# Minibinder variants against an AbiEi antitoxin domain protein

The target is an AbiEi antitoxin C-terminal domain-containing protein from Actinomycetes.

Target sequence: MPHARDRLLEGAFDSHGFVRRVDALREGHSPHALKQLVARGYLEKVAHGVYRVTVVPVSEYDDLHLAVLWTGVDEAALSHETALDLYGLSDVNPDRIHVTVPRRCRIRRAGADGIEVHYQDLDTRQIGWFEQIPTVTAATAIAQCIDTGTPTYLLRQALTAARETGRVTPSESADLRRRLANRDTAER

Starting binder sequence: YSDTDVDALSKEEAIELIKILAKKHPGHFKLLIDAWVKEVKKKHGIKDDDNSMDPFTKEEAKELARYAIKFHEMLDDLEAEEENN

Co-folded model of the target and the binder:
């Protein structure tokens, strides 16, 4: 007989301690069992429909992971200046966590202070991973930041670093440099 | 083990306590220890495949020991419930 406890623990350790309620229920835990784990301090409810297994070590990126899970959207990904910062591509210092969800989504949930939600349809090839957190590719993040007005010197840093680290292809880099030049000309 | 004064332990004593607790639940403690080693190595900029607690500071080893005690209690509680059901 499979042990639902063992599957929950294995999944949580792979996800920095986070467990979605829907996944736990799918794996055979009852709502009552989850409530009991919370009451005993083995789980902590950290957002609507999101728990954390309390013995898993805290990570530097927990707030980023929670921001993605908080949306409740399977296609959600870290994006924009948040992704540039995570990849170490530029001296950006975002004061909010940027998350992108499909344009069909409407997120009206209270308690999203510190999260900036963007609505944009992305191809699955534009979504990668940073520390097991869905994160747009470097090319996508740079394009997004061009569109949202990130200062040119920061975008030039990002383009140079992304090319040097192989996070963009030569073709992607040429296209992004062209887009940046077009942005800067139009703003004149 | 819940009455252990972890603050008073040396690094070596904390690591030994973790190993003792792991003997009863070796598969589960492998998950816990692997996760902590990964996070500690990342914090210190270490990228090797060595899965040891050598890079831990004293305070990191003591922190893991506190979590290990809690995890051991959790696993014992859950086993006791299975036996009663």
């Amino acid at each position: 007989m499979p042990h639902a406890r063992d599957r929950l623990l294995e999944g949580a350790f792979d996800s920095h301690g986070f467990v979605r309620r829907v996944d736990a229920l799918r794996e055979g835990h009852s709502p009552h069992a989850l409530k009991q784990l919370v009451a005993r301090g083995y789980l902590e409810k950290v957002a609507h429909g999101v728990y954390r297994v309390t013995v898993v070590p805290v990570s530097e990126y927990d707030d980023l992971h929670l921001a993605v899970l908080w949306t409740g959207v399977d296609e959600a990904a870290l994006s924009h200046e948040t992704a540039l910062d995570l990849y170490g591509l530029s001296d950006v210092n975002p004061d909010r966590i940027h998350v992108t969800v499909p344009r069909r989504c409407r997120i009206r949930r209270a308690g999203a202070d510190g999260i900036e939600v963007h609505y944009q349809d992305l191809d699955t090839r534009q979504i990668g991973w940073f520390e097991q957190i869905p994160t747009v590719t470097a090319a996508t993040a740079i394009a997004q930041c061009i569109d949202t007005g990130t200062p040119t010197y920061l975008l030039r840093q990002a383009l140079t670093a992304a090319r040097e680290t192989g996070r963009v292809t030569p073709s992607e880099s040429a296209d992004l440099r062209r887009r940046l030049a077009n942005r800067d000309t139009a703003e004149r | 083990y819940s009455d252990t004064d972890v603050d008073a332990l040396s690094k070596e004593e904390a690591i030994e306590l973790i190993k003792i607790l792991a003997k009863k639940h070796p598969g589960h403690f492998k998950l816990l220890i692997d996760a902590w080693v990964k996070e500690v190595k990342k914090k210190h900029g270490i990228k090797d495949d060595d899965n040891s607690m050598d890079p831990f500071t004293k305070e990191e080893a003591k922190e893991l020991a506190r979590y290990a005690i809690k995890f051991h209690e959790m696993l014992d509680d859950l086993e006791a419930e299975e036996e009663n059901n």

All structures and binding effects described here are predicted by computation rather than measured in a laboratory.

## The hydrophobic surface around target Leu9, Phe13 and Val55

Q: The starting binder is the first incumbent. Its Leu32, on helix 2, rests against target Phe13 and Val55. Is the Leu32→Met variant predicted to bind more tightly?

A: No; predicted binding is far weaker, and the incumbent stays. The variant cannot be placed reliably on the target, so its contacts are unknown. Methionine is also hydrophobic, which suggests that leucine's compact, branched shape matters here.

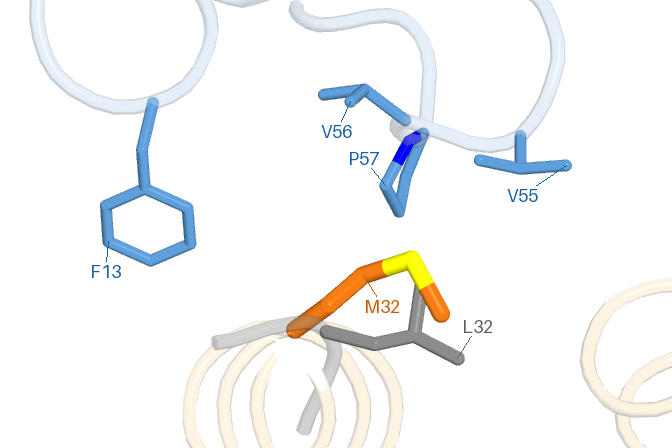
Binder Leu32→Met, with the old side chain in gray, the new one in orange, and target Phe13, Val55, Val56 and Pro57 in blue. In every panel, a dashed line is a polar contact in that particular model; the text goes by what most predictions agree on, which may be fewer bonds.

Q: Binder Met74, on helix 3, touches target Leu9 and Tyr42. Could Met74→Val cost the binder some of its modelled grip?

A: Yes, the modelled grip loosens greatly, and Met74 is kept. No dependable bound structure emerges. Valine may be too short to reach these target residues, and its branching next to the backbone suits a helix poorly.

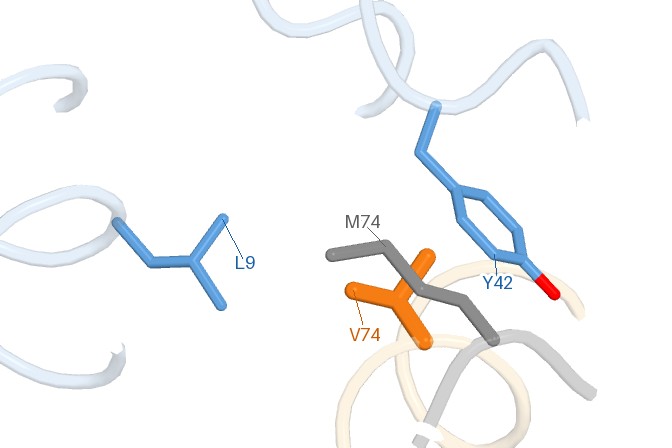
Binder Met74→Val beside target Leu9 and Tyr42.

Q: Binder Tyr67, on helix 3, lies against target Thr54 and Val55. Would Tyr67→Ser disrupt predicted binding?

A: No, it greatly enhances predicted binding, and this variant becomes the incumbent. Ser67 still touches Val55 but gives up Thr54. One interpretation is that the bulky ring crowds this target loop, while a small side chain lets the binder settle better.

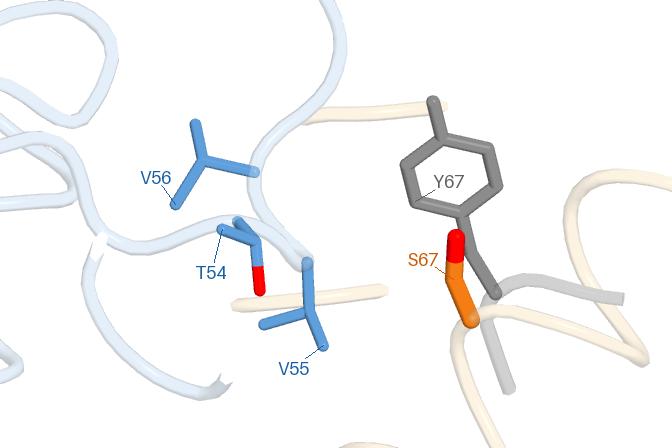
Binder Tyr67→Ser beside target Thr54, Val55 and Val56.

## Target Glu131 and the central patch

Q: Binder Lys42, on helix 2, forms a salt bridge with target Glu131. Is the Lys42→Glu variant expected to bind more tightly than the incumbent?

A: No, predicted binding is essentially unchanged, and Lys42 stays. The mutation puts two negative charges close together, and binder Glu82 loses contact with target Pro2. The salt bridge apparently contributes little, perhaps because water screens the charges.

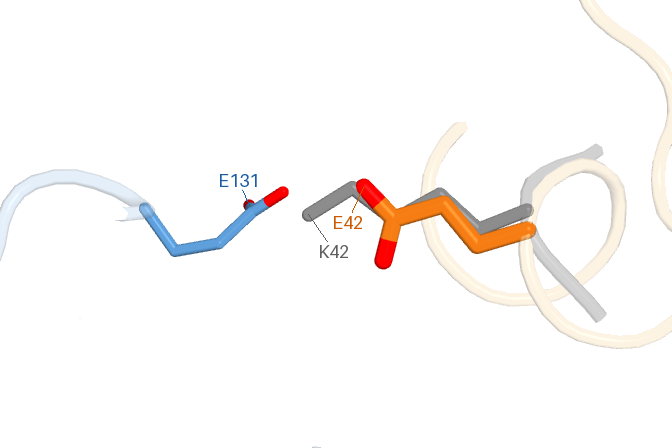
Binder Lys42→Glu beside target Glu131.

Q: Binder Leu32 contacts target Phe13 and Val55. On helix 3, binder Glu73 only grazes target Tyr42, and Glu81 has no lasting partner. Could Leu32→Tyr, Glu73→Tyr and Glu81→Val together loosen the computed grip?

A: Yes, the computed grip loosens sharply, and none is kept. Tyr32 meets the same partners as leucine, Tyr73 still grazes Tyr42, and Val81 reaches target Ala33 and Gln36. Binder Glu82 trades its contact with target Pro2 for a hydrogen bond to His29. An oversized ring at position 32 is a plausible cause, given the methionine result, but the three effects cannot be separated.

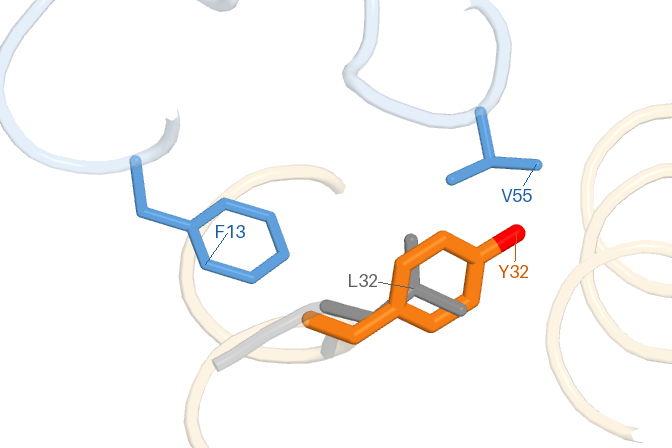
Binder Leu32→Tyr beside target Phe13 and Val55.

Q: Binder His25, in a loop, makes no consistent target contact. His28, on helix 2, hydrogen-bonds to target Asp6, and the incumbent's Met74 leans on target Tyr42. Would His25→Tyr, His28→Thr and Met74→Trp disrupt predicted binding?

A: No, predicted binding looks undisturbed, and the incumbent stands. Neither Tyr25 nor Thr28 holds on to the target, while Trp74 spreads over target Leu8, Leu9, Leu37, Tyr42 and Val53. Position 74 seems to have room for a large side chain. Its added packing may offset the lost hydrogen bond, or both may matter little.

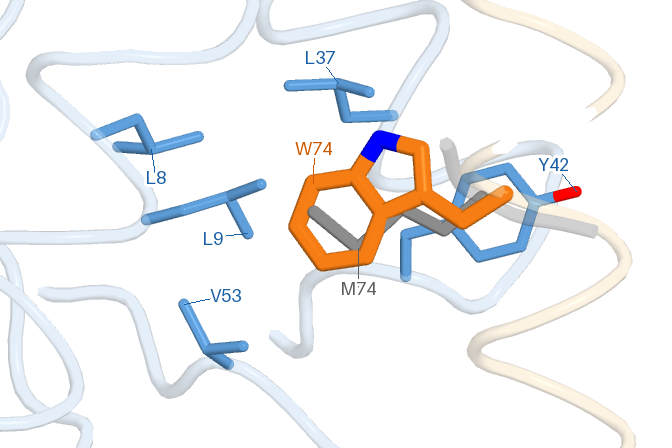
Binder Met74→Trp among target Leu8, Leu9, Leu37, Tyr42 and Val53.

Q: Binder Phe71, on helix 3, nestles against target Leu9, Phe13 and Val55. Is the Phe71→Val variant predicted to bind more tightly?

A: No; predicted binding is much weaker, so Phe71 remains. The modelled complex is too uncertain to show new contacts. Valine probably cannot span the hydrophobic patch that the phenyl ring covers.

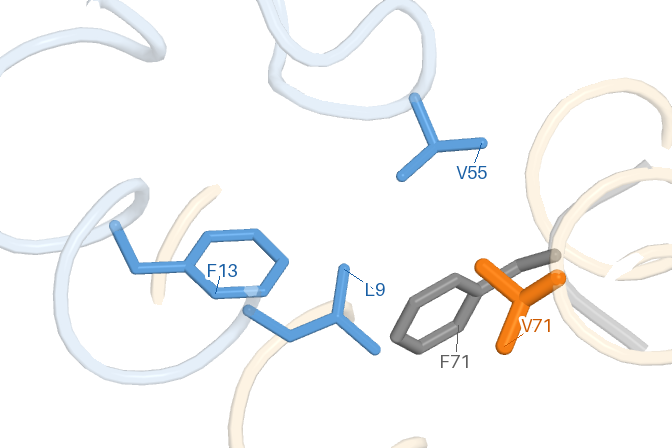
Binder Phe71→Val beside target Leu9, Phe13 and Val55.

## The charged edge at target Arg5 and Asp6

Q: Binder Glu79, on helix 3, only brushes target Arg5. Could Glu79→Asp cost the binder some of its predicted grip?

A: No, the predicted grip stays as before, and the mutation is not carried forward. The shorter Asp79 forms a salt bridge with Arg5. The attraction may do little more than repay the cost of drawing both charges away from water.

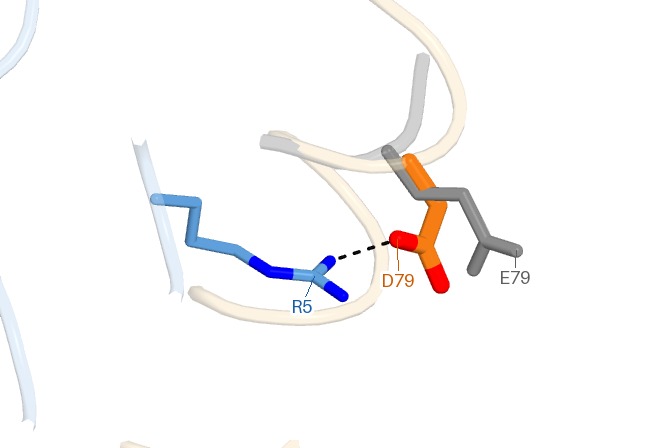
Binder Glu79→Asp beside target Arg5.

Q: Binder His28 shares a hydrogen bond with target Asp6. Would His28→Asn disrupt modelled binding?

A: No, modelled binding looks undisturbed, and the incumbent keeps His28. Asn28 loses the hydrogen bond and makes only glancing contact with target Arg5, Asp6 and Leu9. This single mutation suggests that the bond is dispensable.

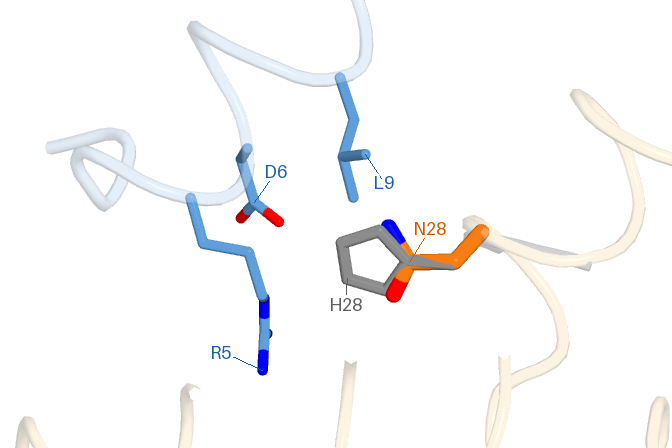
Binder His28→Asn beside target Arg5, Asp6 and Leu9.

## The target loop around Pro57

Q: Binder Glu39, on helix 2, lies along target Pro57 and Ser59. Is the Glu39→Arg variant computed to bind more tightly?

A: No; computed binding is weaker, and Glu39 stays. Arg39 keeps Pro57, loses Ser59 and gains a hydrogen bond to the backbone of target Val58. The longer side chain may fit the loop less well, but the contacts do not clearly explain the loss.

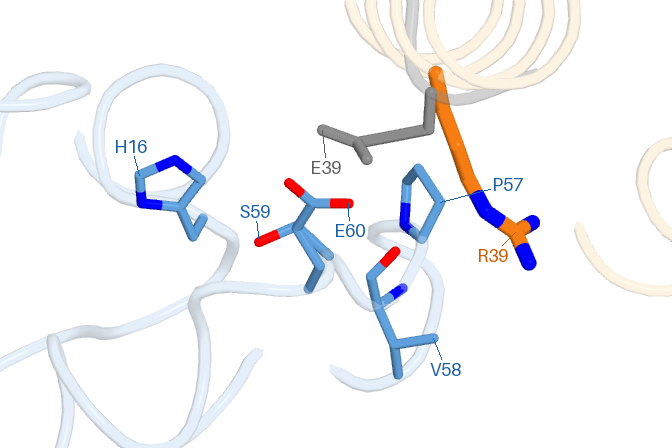
Binder Glu39→Arg beside target His16, Pro57, Val58, Ser59 and Glu60.

Q: In the incumbent, Trp36 on helix 2 presses against target Pro57 and hydrogen-bonds to the backbone of target Val55. Could Trp36→Ile weaken the predicted grip?

A: Yes, the predicted grip loosens greatly, and Trp36 is retained. Ile36 still touches Pro57, but its side chain cannot donate a hydrogen bond. Other binder residues let go too: Leu32 of target Val55, Glu39 of target Pro57, and Glu82 of target Pro2. The tryptophan therefore seems to help seat helix 2 against the loop.

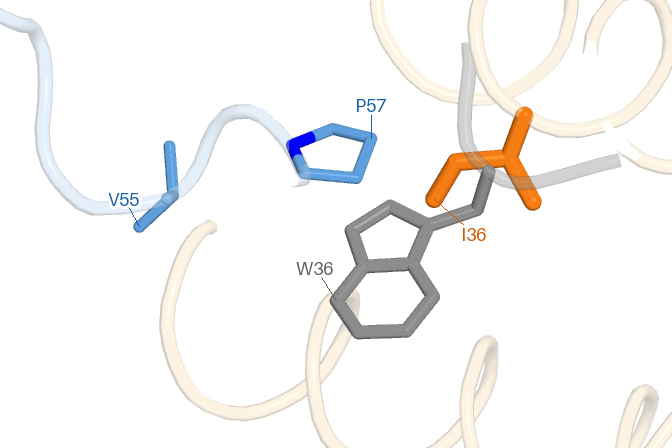
Binder Trp36→Ile beside target Val55 and Pro57.

## Along binder helix 3

Q: Binder Lys19, on helix 1, has no stable target contact. On helix 3, Ser67 touches target Val55, and Leu78 touches target Arg5 and Leu37. Would Lys19→Gly, Ser67→Asn and Leu78→Met disrupt predicted binding?

A: No, they enhance predicted binding, and the variant with all three becomes the incumbent. Gly19 stays out of the interface, while Asn67 and Met78 keep their predecessors' partners. The contacts thus leave the gain unexplained, and no single mutation can take the credit.

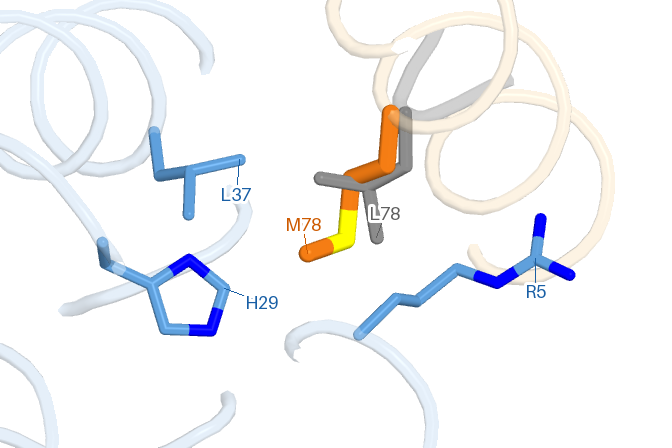
Binder Leu78→Met beside target Arg5, His29 and Leu37.

Q: Binder Lys70 hydrogen-bonds to target Thr54 and the Gly41 backbone, while lying against target Tyr42 and Val55. Is the Lys70→Leu variant predicted to bind more tightly than the new incumbent?

A: No, predicted binding is essentially unchanged, and Lys70 stays. Leu70 loses the hydrogen bonds but preserves the packing, and binder Met74 gains contact with target Leu9. Lysine's hydrocarbon stem may be its useful part, or the added packing may make up for the lost bonds.

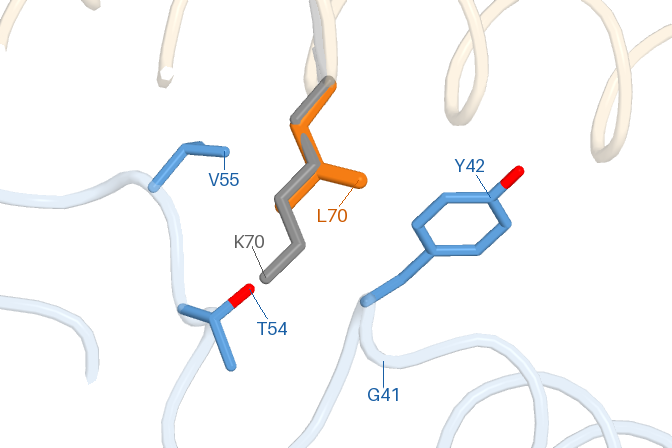
Binder Lys70→Leu beside target Gly41, Tyr42, Thr54 and Val55.

## Around target Phe13

Q: Binder Ala35, on helix 2, meets target Phe13 and Pro57. Binder Trp36 engages Pro57 and the Val55 backbone, and binder Phe71 covers target Leu9, Phe13 and Val55. Could Ala35→Leu, Trp36→Phe and Phe71→Trp cost some of the modelled grip?

A: Yes, the modelled grip loosens drastically, and all three are dropped. No trustworthy bound arrangement is found. Larger residues at 35 and 71 could overfill the space around Phe13, and Phe36 lacks tryptophan's hydrogen-bond donor. Any or all of these could be responsible.

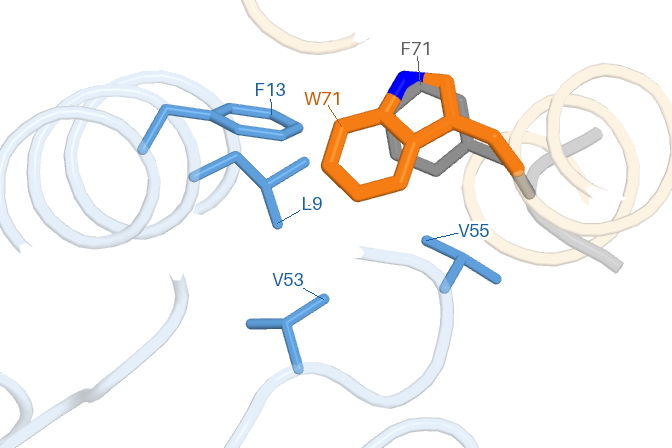
Binder Phe71→Trp beside target Leu9, Phe13, Val53 and Val55.

Q: Binder Leu31, on helix 2, rests on target Glu10 and Phe13. Would Leu31→Ser disrupt computed binding?

A: No, computed binding looks undisturbed, and the incumbent stands. Ser31 keeps Phe13 but loses Glu10, while binder His28 gains packing against target Asp6. Position 31 probably lies at the rim of the patch, where shape matters less than at neighboring Leu32.

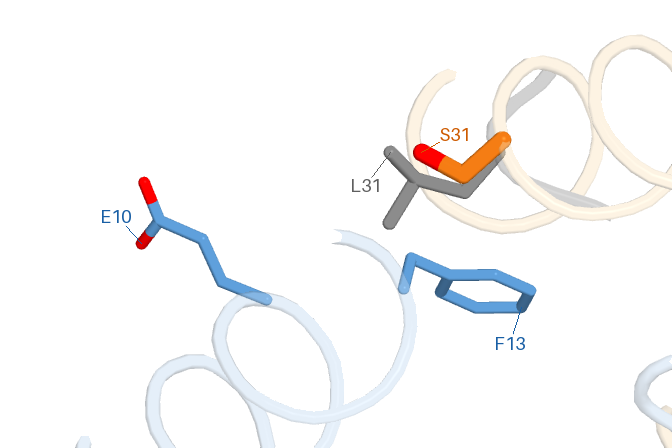
Binder Leu31→Ser beside target Glu10 and Phe13.

## The target's N-terminal helix

Q: Binder Glu79 still only skims target Arg5, but now has Met78 beside it. In this setting, is the Glu79→Asp variant predicted to bind more tightly?

A: No, predicted binding is again essentially unchanged, and Glu79 stays. Asp79 forms the same salt bridge with Arg5 as before, supporting the inference that this pairing adds little.

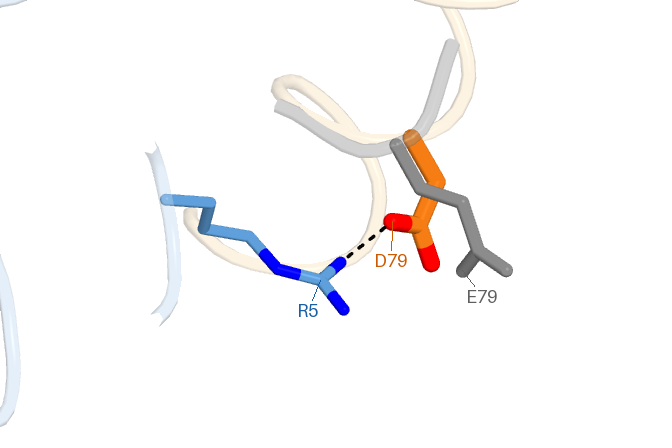
Binder Glu79→Asp next to target Arg5.

Q: Binder His28 still hydrogen-bonds to target Asp6. Could His28→Gln cost the binder some of its expected grip?

A: No, the expected grip stays as before, and His28 is kept. Gln28 preserves the hydrogen bond to Asp6. Since asparagine loses that bond with a similar outcome, this position appears forgiving.

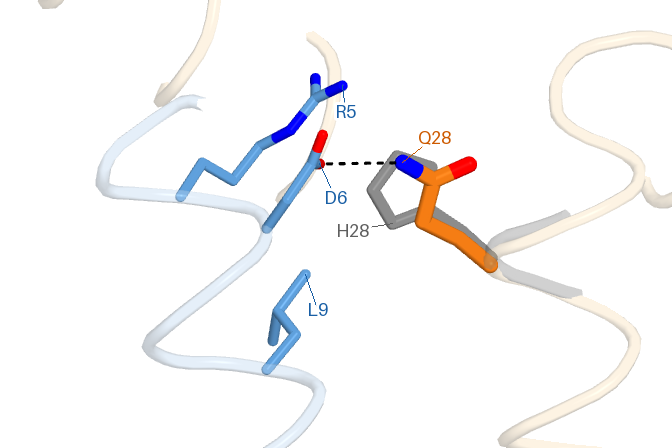
Binder His28→Gln beside target Arg5, Asp6 and Leu9.

## The whole interface

The best design overall differs from the start by Lys19→Gly, Tyr67→Asn and Leu78→Met. It is predicted to bind far better than the starting binder, and its interface is modelled with confidence.

Final binder sequence: YSDTDVDALSKEEAIELIGILAKKHPGHFKLLIDAWVKEVKKKHGIKDDDNSMDPFTKEEAKELARNAIKFHEMLDDMEAEEENN

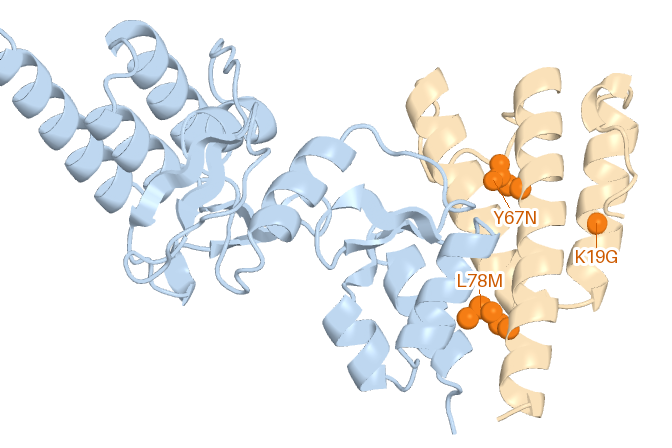
The final complex, with the target in pale blue, the binder in pale orange and the side chains that differ from the start as orange spheres.

The predictions favor a close fit of binder helices 2 and 3 over target Leu9, Phe13, Tyr42, Val55 and Pro57. Binder positions 32, 36, 71 and 74 appear to carry the interface. Position 32 prefers leucine, 36 a tryptophan that can both pack and bond to the target backbone, and 71 a phenylalanine. Position 74 favors a hydrophobic side chain with reach, such as methionine, with tryptophan tolerated in one combination.

At binder position 67, the predictions favor a small polar residue: serine does far better than tyrosine, and asparagine improves on that in the company of Gly19 and Met78. Binder positions 28, 31, 42, 70 and 79 accept the substitutions tried, and making or breaking polar contacts there has little predicted effect.

The changes to avoid, on these predictions, are shrinking binder position 36, 71 or 74 to a short branched residue, replacing Leu32 even with methionine, putting arginine at 39 and restoring tyrosine at 67. Added bulk at 32, 35 or 71 is also suspect, though it is tested only alongside other mutations.